The target is a PadR family transcriptional regulator from Gemmatimonadota.

Target sequence: MKPHWFFILLSVSAAPRYGTAIQDDVRELSGGGVRLWPATLYGSIEQLVEQGWLEEVAEDKRPRGISGPERFYRATRAGRLALEREAARLDSLARVARTRLAVGGA

Starting nanobody, numbered sequentially along the chain: EVQLVESGGGLVQPGGSLRLSCAASGFTFRDYAMAWFRQAPGKEREFVAESYRERRKYYGASVVGRFTMSRDDSKNTVYLQMNSLRAEDTAVYYCAAWDVEDPYVSDIYWGQGTLVTVSS

Predicted complex (target, then binder):
């Protein structure tokens, strides 16, 4: 999975989010290492929708208390499964790295 | 080697116009997002405009309606047309580029910048 796709899916995993909220979440979740300015953000969203991992939320299903012209997005079932697989892969790689650094760096 | 070379900066009076150019080389131009940023003295670098392929261009709130970004893939060049200039637009303007498939901040290419001064 592309790293910025991981952060987008992670941002929307708890609740539907609109574009600028995803932008802010990606910055925070990546520790400032990934920034998605608008053209890159919406291009990535479009790719994730075409991949079948993200979908636009229908107007009548938007989070309560949030108003405005923003389009909201959520992870599909396939998107959540892809996120879970990637999280497991990253956890496995992190375990290998810590083991090697403990042996090689000792 | 990646190069981004800005040109067109200078001194202009309030209400005037200026056109910036950024010539790019060293990467497959159409696969990269191109952007303009600016940095005024004592301030953080501010997003100005972004262009990627034939998609809608995006602008910072402070410049929307006054600045127009254009992109010429045949010349590997982006432009920033700045109209109705104000003193607040005084800054060093930077061209930036990144691979949309790998949008890490550490992988952004930056030009050296071109100074725009808006003063009466």
């Amino acid at each position: 999975m592309k790293p910025h796709w991981f952060f987008i899916l992670l941002s929307v995993s708890a609740a539907p989010r609109y574009g600028t909220a995803i932008q802010d979440d990606v910055r925070e979740l990546s520790g400032g290492g990934v920034r998605l300015w608008p053209a890159t953000l919406y291009g990535s969203i479009e790719q994730l929708v075409e991949q079948g991992w993200l979908e636009e939320v229908a107007e009548d299903k938007r989070p309560r208390g949030i108003s405005g012209p923003e389009r909201f997005y959520r992870a599909t079932r396939a998107g959540r499964l892809a996120l879970e697989r990637e999280a497991a892969r990253l956890d496995s790689l992190a375990r290998v790295a810590r083991t090697r650094l403990a042996v090689g760096g000792a | 080697e990646v190069q981004l070379v800005e040109s067109g900066g200078g001194l202009v009076q309030p209400g005037g116009s200026l056109r910036l150019s950024c010539a790019a080389s060293g990467f497959t131009f159409r696969d990269y997002a191109m952007a303009w940023f600016r940095q005024a003295p004592g301030k953080e670098r501010e997003f100005v405009a972004e262009s990627y392929r034939e998609r809608r261009k995006y602008y910072g709130a402070s410049v929307v309606g006054r600045f127009t970004m254009s992109r010429d893939d045949s010349k590997n060049t982006v432009y920033l047309q700045m109209n109705s200039l104000r003193a607040e637009d005084t800054a060093v303007y930077y061209c930036a580029a990144w691979d949309v498939e790998d949008p890490y901040v550490s992988d952004i290419y930056w030009g050296q910048g071109t100074l725009v001064t808006v003063s009466s």

Nothing here comes from a binding experiment, and structures and outcomes alike are computed predictions.

Problem: Are phenylalanine in place of the binder's Tyr52 and arginine in place of its Pro103, taken together, harmful or helpful?

Solution: Very harmful, the prediction says. In the starting design, Tyr52 in CDR2 grazes the target's Ala39, while Pro103 in CDR3 packs against its His4 and Leu36. The variant has no reliable pose. A long, charged arginine may suit proline's niche poorly, but the two mutations cannot be judged separately.

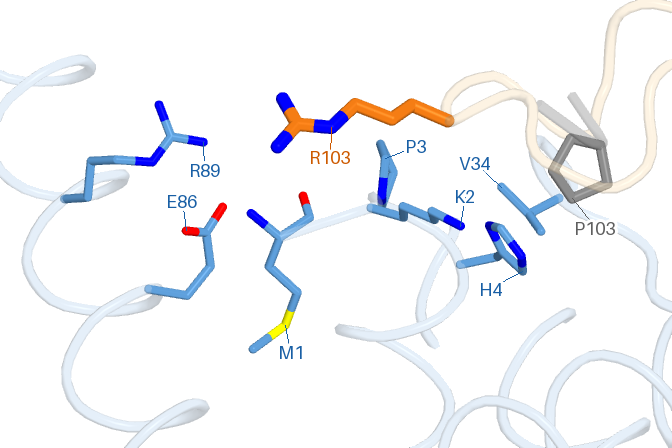
Arginine (orange) in place of Pro103 (gray), overlaid on the earlier pose, with target residues including His4 and Val34 in blue. In every panel, a dashed line is a polar contact in that particular model; some don't hold up in repeat predictions, and the text doesn't count them.

Problem: The variant with asparagine in place of Glu50 and the current lead, still the starting design, bind about equally. True or false?

Solution: False; predicted binding is far worse. Glu50 in CDR2 lies against the target's Trp37 and Ala39, hydrogen bonding to the backbone of Ala39 and Thr40 and to the Thr40 side chain. Shorter, uncharged asparagine probably cannot maintain this network, and no convincing complex emerges.

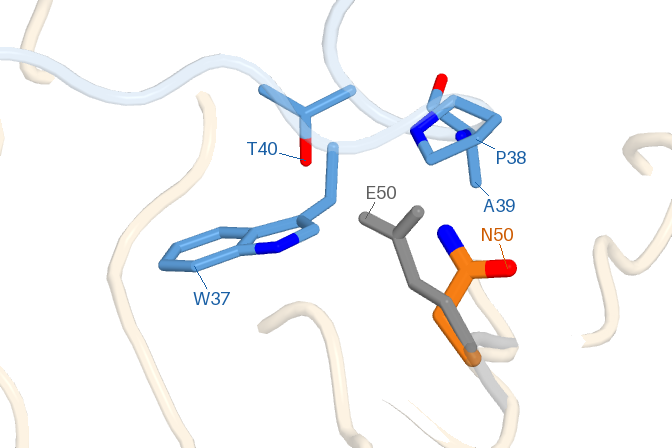
Asparagine in place of Glu50, overlaid on the earlier pose beside the target's Trp37 through Thr40.

Problem: Is it true, as a colleague thinks, that threonine in place of Glu101 weakens predicted binding?

Solution: Yes, and greatly. Glu101 in CDR3 forms a salt bridge with the target's Lys2 and a hydrogen bond with its Gln47. Threonine lacks both the charge and the reach, which may be why the variant's placement is uncertain.

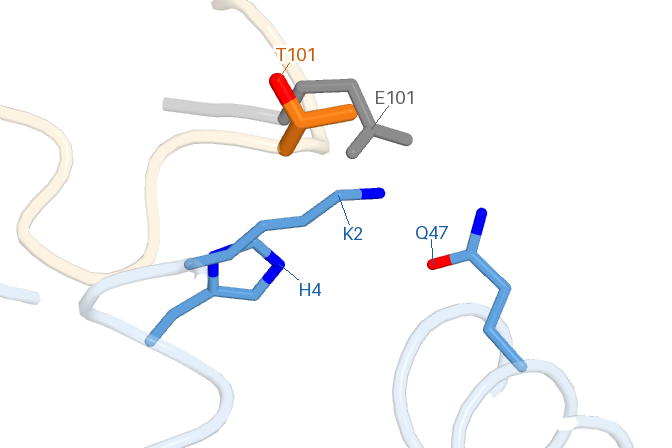
Threonine in place of Glu101, overlaid on the earlier pose near the target's Lys2, His4 and Gln47.

Problem: How is binding affected by asparagine in place of Tyr58?

Solution: Negatively, by prediction. This CDR2 ring covers the target's helical Pro38, Ala39 and Tyr42, whereas asparagine reaches only Pro38. The binder's Glu50 also loses its hydrogen bonds to the target's Thr40, although Pro103 gains contacts with the target's Val34 and Arg35. The patch seems to favor a broad side chain.

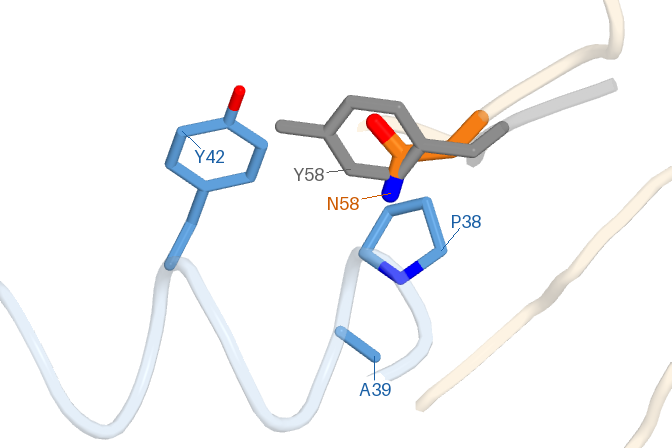
Asparagine in place of Tyr58, with the target's Pro38, Ala39 and Tyr42.

Problem: Can you tell whether binding gets worse or better with alanine in place of Ile108?

Solution: Worse, most likely. Ile108 in CDR3 only brushes the target's Trp37, and alanine makes no lasting contact. The binder's Tyr52 and Pro103 gain packing, but Tyr58 leaves the target's Ala39 and Glu50 loses its bonds to Thr40. Isoleucine's bulk may support the surrounding interface.

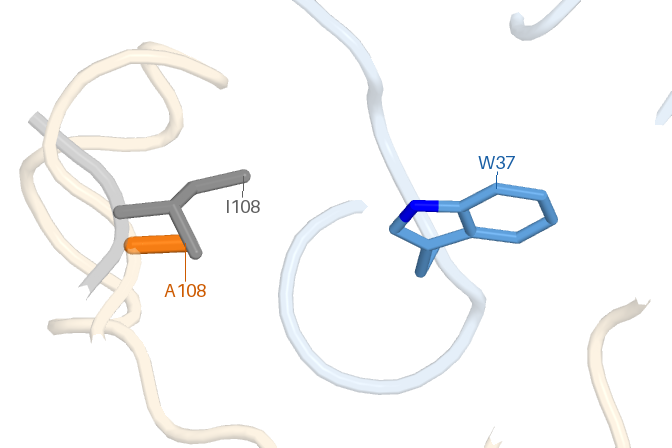
Alanine in place of Ile108, with the target's Trp37.

Problem: Is serine in place of Ala33 harmful or helpful?

Solution: Helpful, according to the prediction. Both residues make only glancing contact with the target's Thr40 from CDR1. Serine adds a small hydroxyl near a polar neighbor, but the contacts do not explain the gain. This variant becomes the current lead.

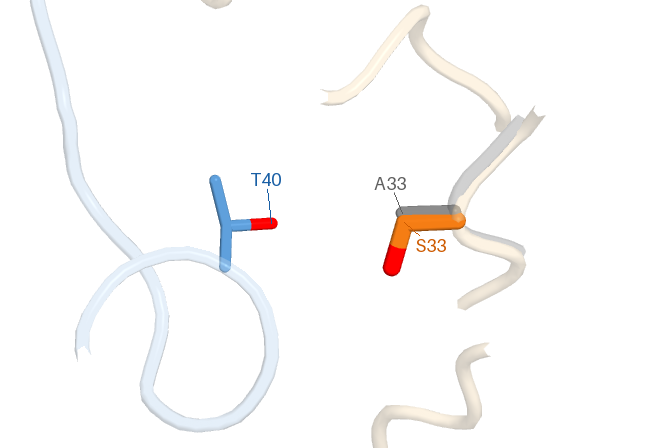
Serine in place of Ala33, with the target's Thr40.

Problem: The variant with glycine in place of Pro103 binds about as well as the current lead. True or false?

Solution: False; it is expected to bind far worse. Glycine removes the ring that rests on the target's His4 and Leu36, and no dependable pose remains. Proline probably both supplies packing and stiffens CDR3, a role the earlier arginine would not fill either.

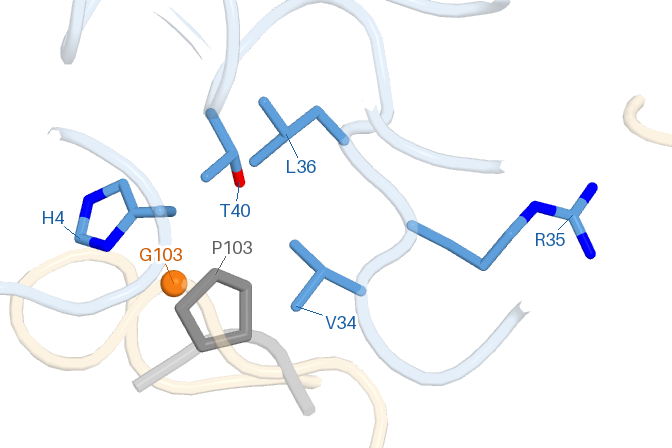
Glycine in place of Pro103, with the target's His4, Val34, Leu36 and Thr40.

Problem: A colleague thinks tyrosine in place of Trp98 makes a poorer binder than the current lead. Do you agree?

Solution: Yes, the prediction sides with your colleague. Trp98 in CDR3 packs against the target's Trp37 and hydrogen bonds to its Thr40. Tyrosine keeps only the packing. The binder's Glu50 also loses contact with Trp37 and Thr40, while Pro103 gains contacts with the target's Val34 and Arg35. Tryptophan's shape and ring NH appear to matter beyond aromaticity.

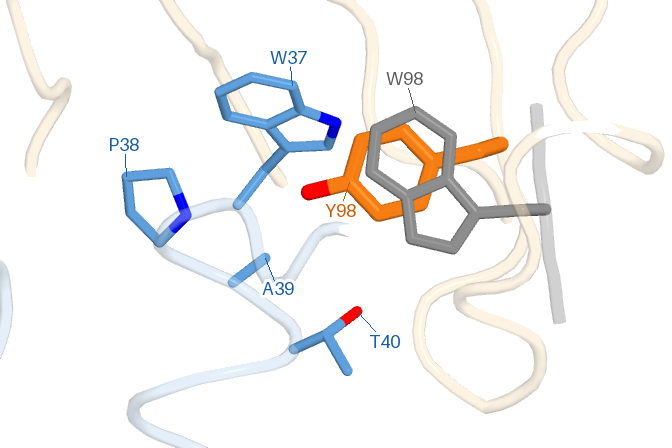
Tyrosine in place of Trp98, with the target's Trp37 through Thr40.

Problem: What does tryptophan in place of Tyr104 do to binding?

Solution: Little, as modelled. Tryptophan preserves this CDR3 residue's packing on the target's Pro3 and Val34 and extends it to Gly33, while the binder's Val105 gains contact with Val34. Either ring seems to suffice, and the current lead keeps tyrosine.

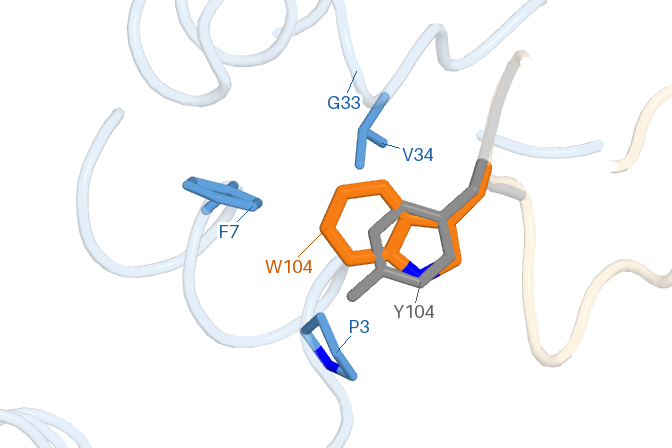
Tryptophan in place of Tyr104, with the target's Pro3, Phe7, Gly33 and Val34.

Problem: Does binding get worse or better with asparagine in place of Glu50 and phenylalanine in place of Tyr58?

Solution: Much worse, most likely, with no trustworthy pose. Phenylalanine retains a ring that could cover the target's Pro38, Ala39 and Tyr42, but the glutamate that bonds to its Ala39 and Thr40 is gone. Asparagine alone already causes a large predicted loss, so phenylalanine's own effect remains unknown.

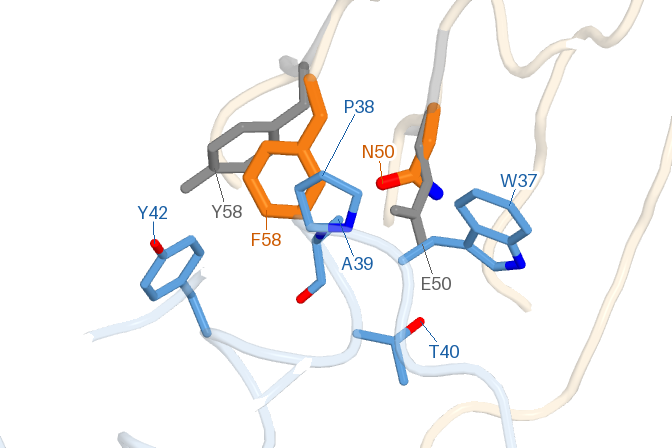
Asparagine in place of Glu50 and phenylalanine in place of Tyr58, overlaid on the earlier pose beside the target's Trp37 through Thr40 and Tyr42.

Problem: Is alanine in place of Val105 harmful or helpful?

Solution: Severely harmful, in the prediction. Alanine keeps this CDR3 position's backbone hydrogen bond to the target's Gly33 but loses valine's packing on Gly33 and Arg35. The binder's Glu50 also loses its bond to the target's Thr40 backbone. This target loop seems to need nonpolar cover as well as backbone pairing.

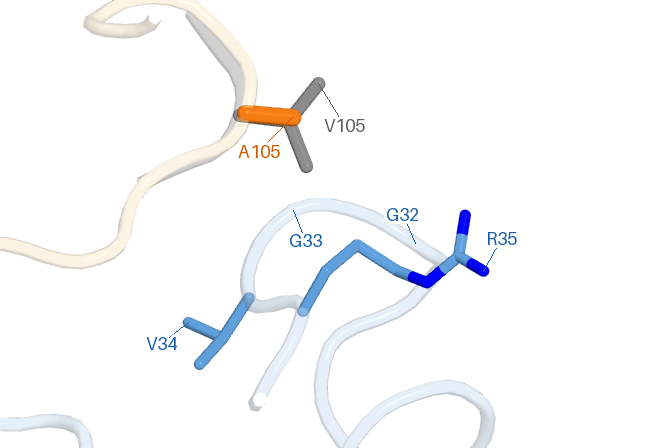
Alanine in place of Val105, with the target's Gly32 through Arg35.

Problem: The variant with asparagine in place of Ser33 matches the current lead in binding. True or false?

Solution: False; computed binding is far weaker. Serine sits lightly against the target's Thr40, and with asparagine the complex cannot be placed with confidence. Since alanine and serine both fit, the larger amide may crowd the site.

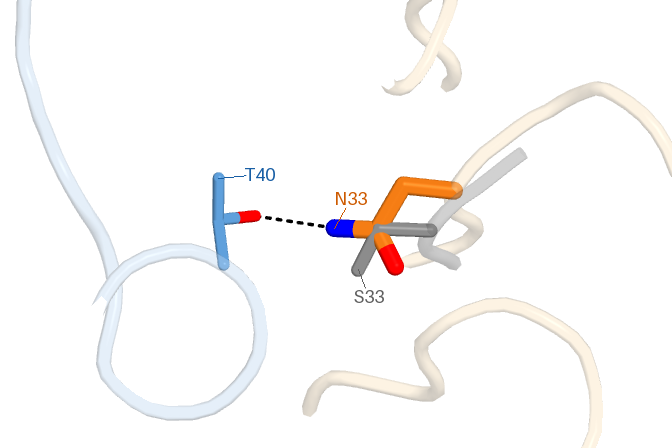
Asparagine in place of Ser33, with the target's Thr40.

Problem: Is a colleague right to expect poorer binding with tyrosine in place of Glu101?

Solution: Yes, the predicted drop is large. Tyrosine leans on the target's Gln47 but gives up the hydrogen bond to it, along with the packing and salt bridge to Lys2. Some contacts appear elsewhere, yet the binder's Glu50 loses its bonds to the target's Thr40, and Tyr58 leaves Ala39. As threonine also fares badly, negative charge is probably important here.

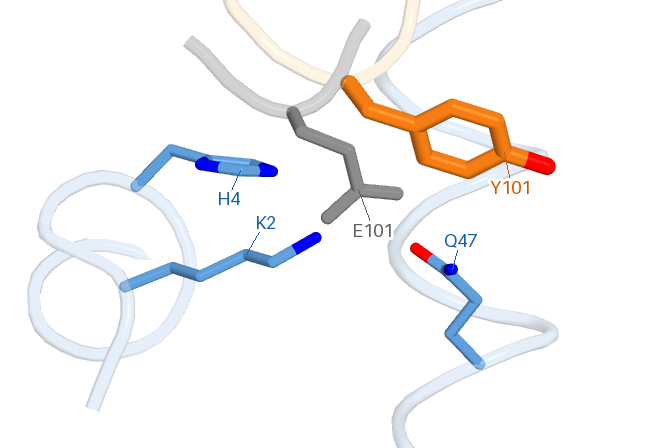
Tyrosine in place of Glu101, with the target's Lys2, His4 and Gln47.

Problem: How is binding affected by leucine in place of Arg55 together with threonine in place of Val105?

Solution: Very negatively, the modelling suggests. Arg55 in CDR2 rests on the target's Gly43 and forms a salt bridge with its Glu46, which leucine cannot do. Threonine puts a hydroxyl where valine packs against the target's Gly33 and Arg35. The variant has no credible pose, and either mutation could be responsible.

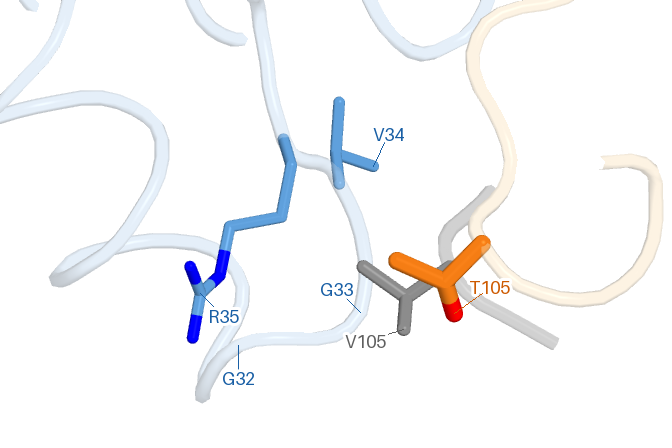
Threonine in place of Val105, with the target's Gly32 through Arg35.

Problem: Can you say whether binding gets worse or better with serine in place of Asp102?

Solution: Better, most likely. Neither residue at this CDR3 position touches the target consistently, so contacts offer no explanation. Removing a charge beside the binder's Glu101 might help the loop settle. This variant becomes the current lead, carrying Ser33 forward.

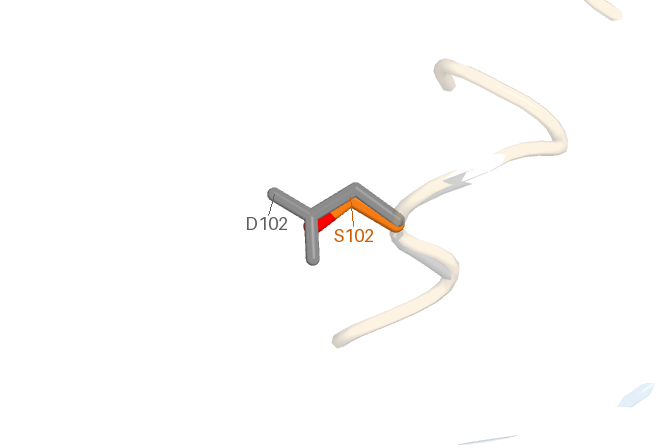
Serine in place of Asp102, with no target residue close enough to draw.

Problem: Are valine in place of Tyr52 and isoleucine in place of Val100, taken together, harmful or helpful?

Solution: Helpful, by prediction. Valine packs against the target's Ala39, which tyrosine only skims. In CDR3, Ile100 touches the target's His4 and Thr40 as lightly as Val100 does. A closer fit at Ala39 may contribute, but neither mutation is tested alone. Both are kept.

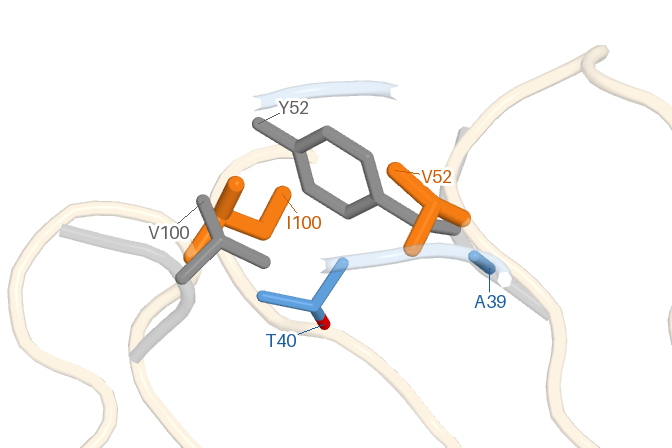
Valine in place of Tyr52 and isoleucine in place of Val100, with the target's Ala39 and Thr40.

The best design overall carries Ser33, Val52, Ile100 and Ser102. It is predicted to bind far better than the starting nanobody, with moderate confidence in the modelled interface.

Final sequence: EVQLVESGGGLVQPGGSLRLSCAASGFTFRDYSMAWFRQAPGKEREFVAESVRERRKYYGASVVGRFTMSRDDSKNTVYLQMNSLRAEDTAVYYCAAWDIESPYVSDIYWGQGTLVTVSS

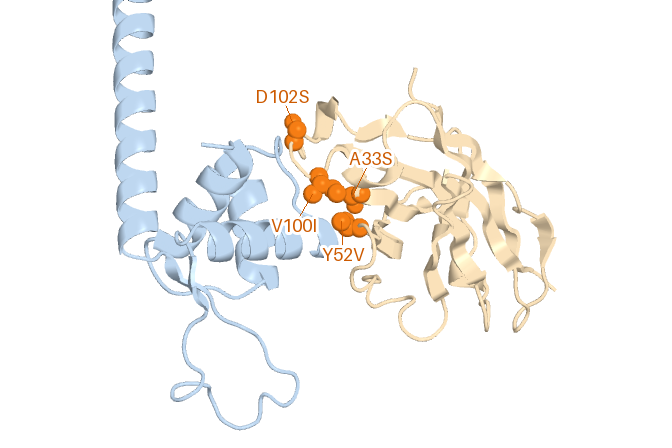
The final complex, with the target in pale blue, the binder in pale orange and the mutated side chains as orange spheres.

The predictions favor a binder that surrounds the target's stretch from Trp37 to Thr40. The binder's Glu50 and Trp98 combine packing on Trp37 with hydrogen bonds to Thr40, while Tyr58 covers the nearby helix. Framework residues Phe37 and Phe47 also pack on the target's Trp37, though neither is varied. Around this center, the binder's Glu101 pairs with the target's Lys2, and its Arg55 with the target's Glu46, although Arg55 is never tested alone. In CDR3, the favored side chains are a rigid proline at 103, tyrosine or tryptophan at 104, and nonpolar bulk at 105 and 108.

The predictions argue against replacing either interface glutamate, shrinking the main packing residues, or putting a larger side chain such as asparagine at binder position 33. The predicted gains come from positions that start with little or no target contact, while the central interactions stay intact.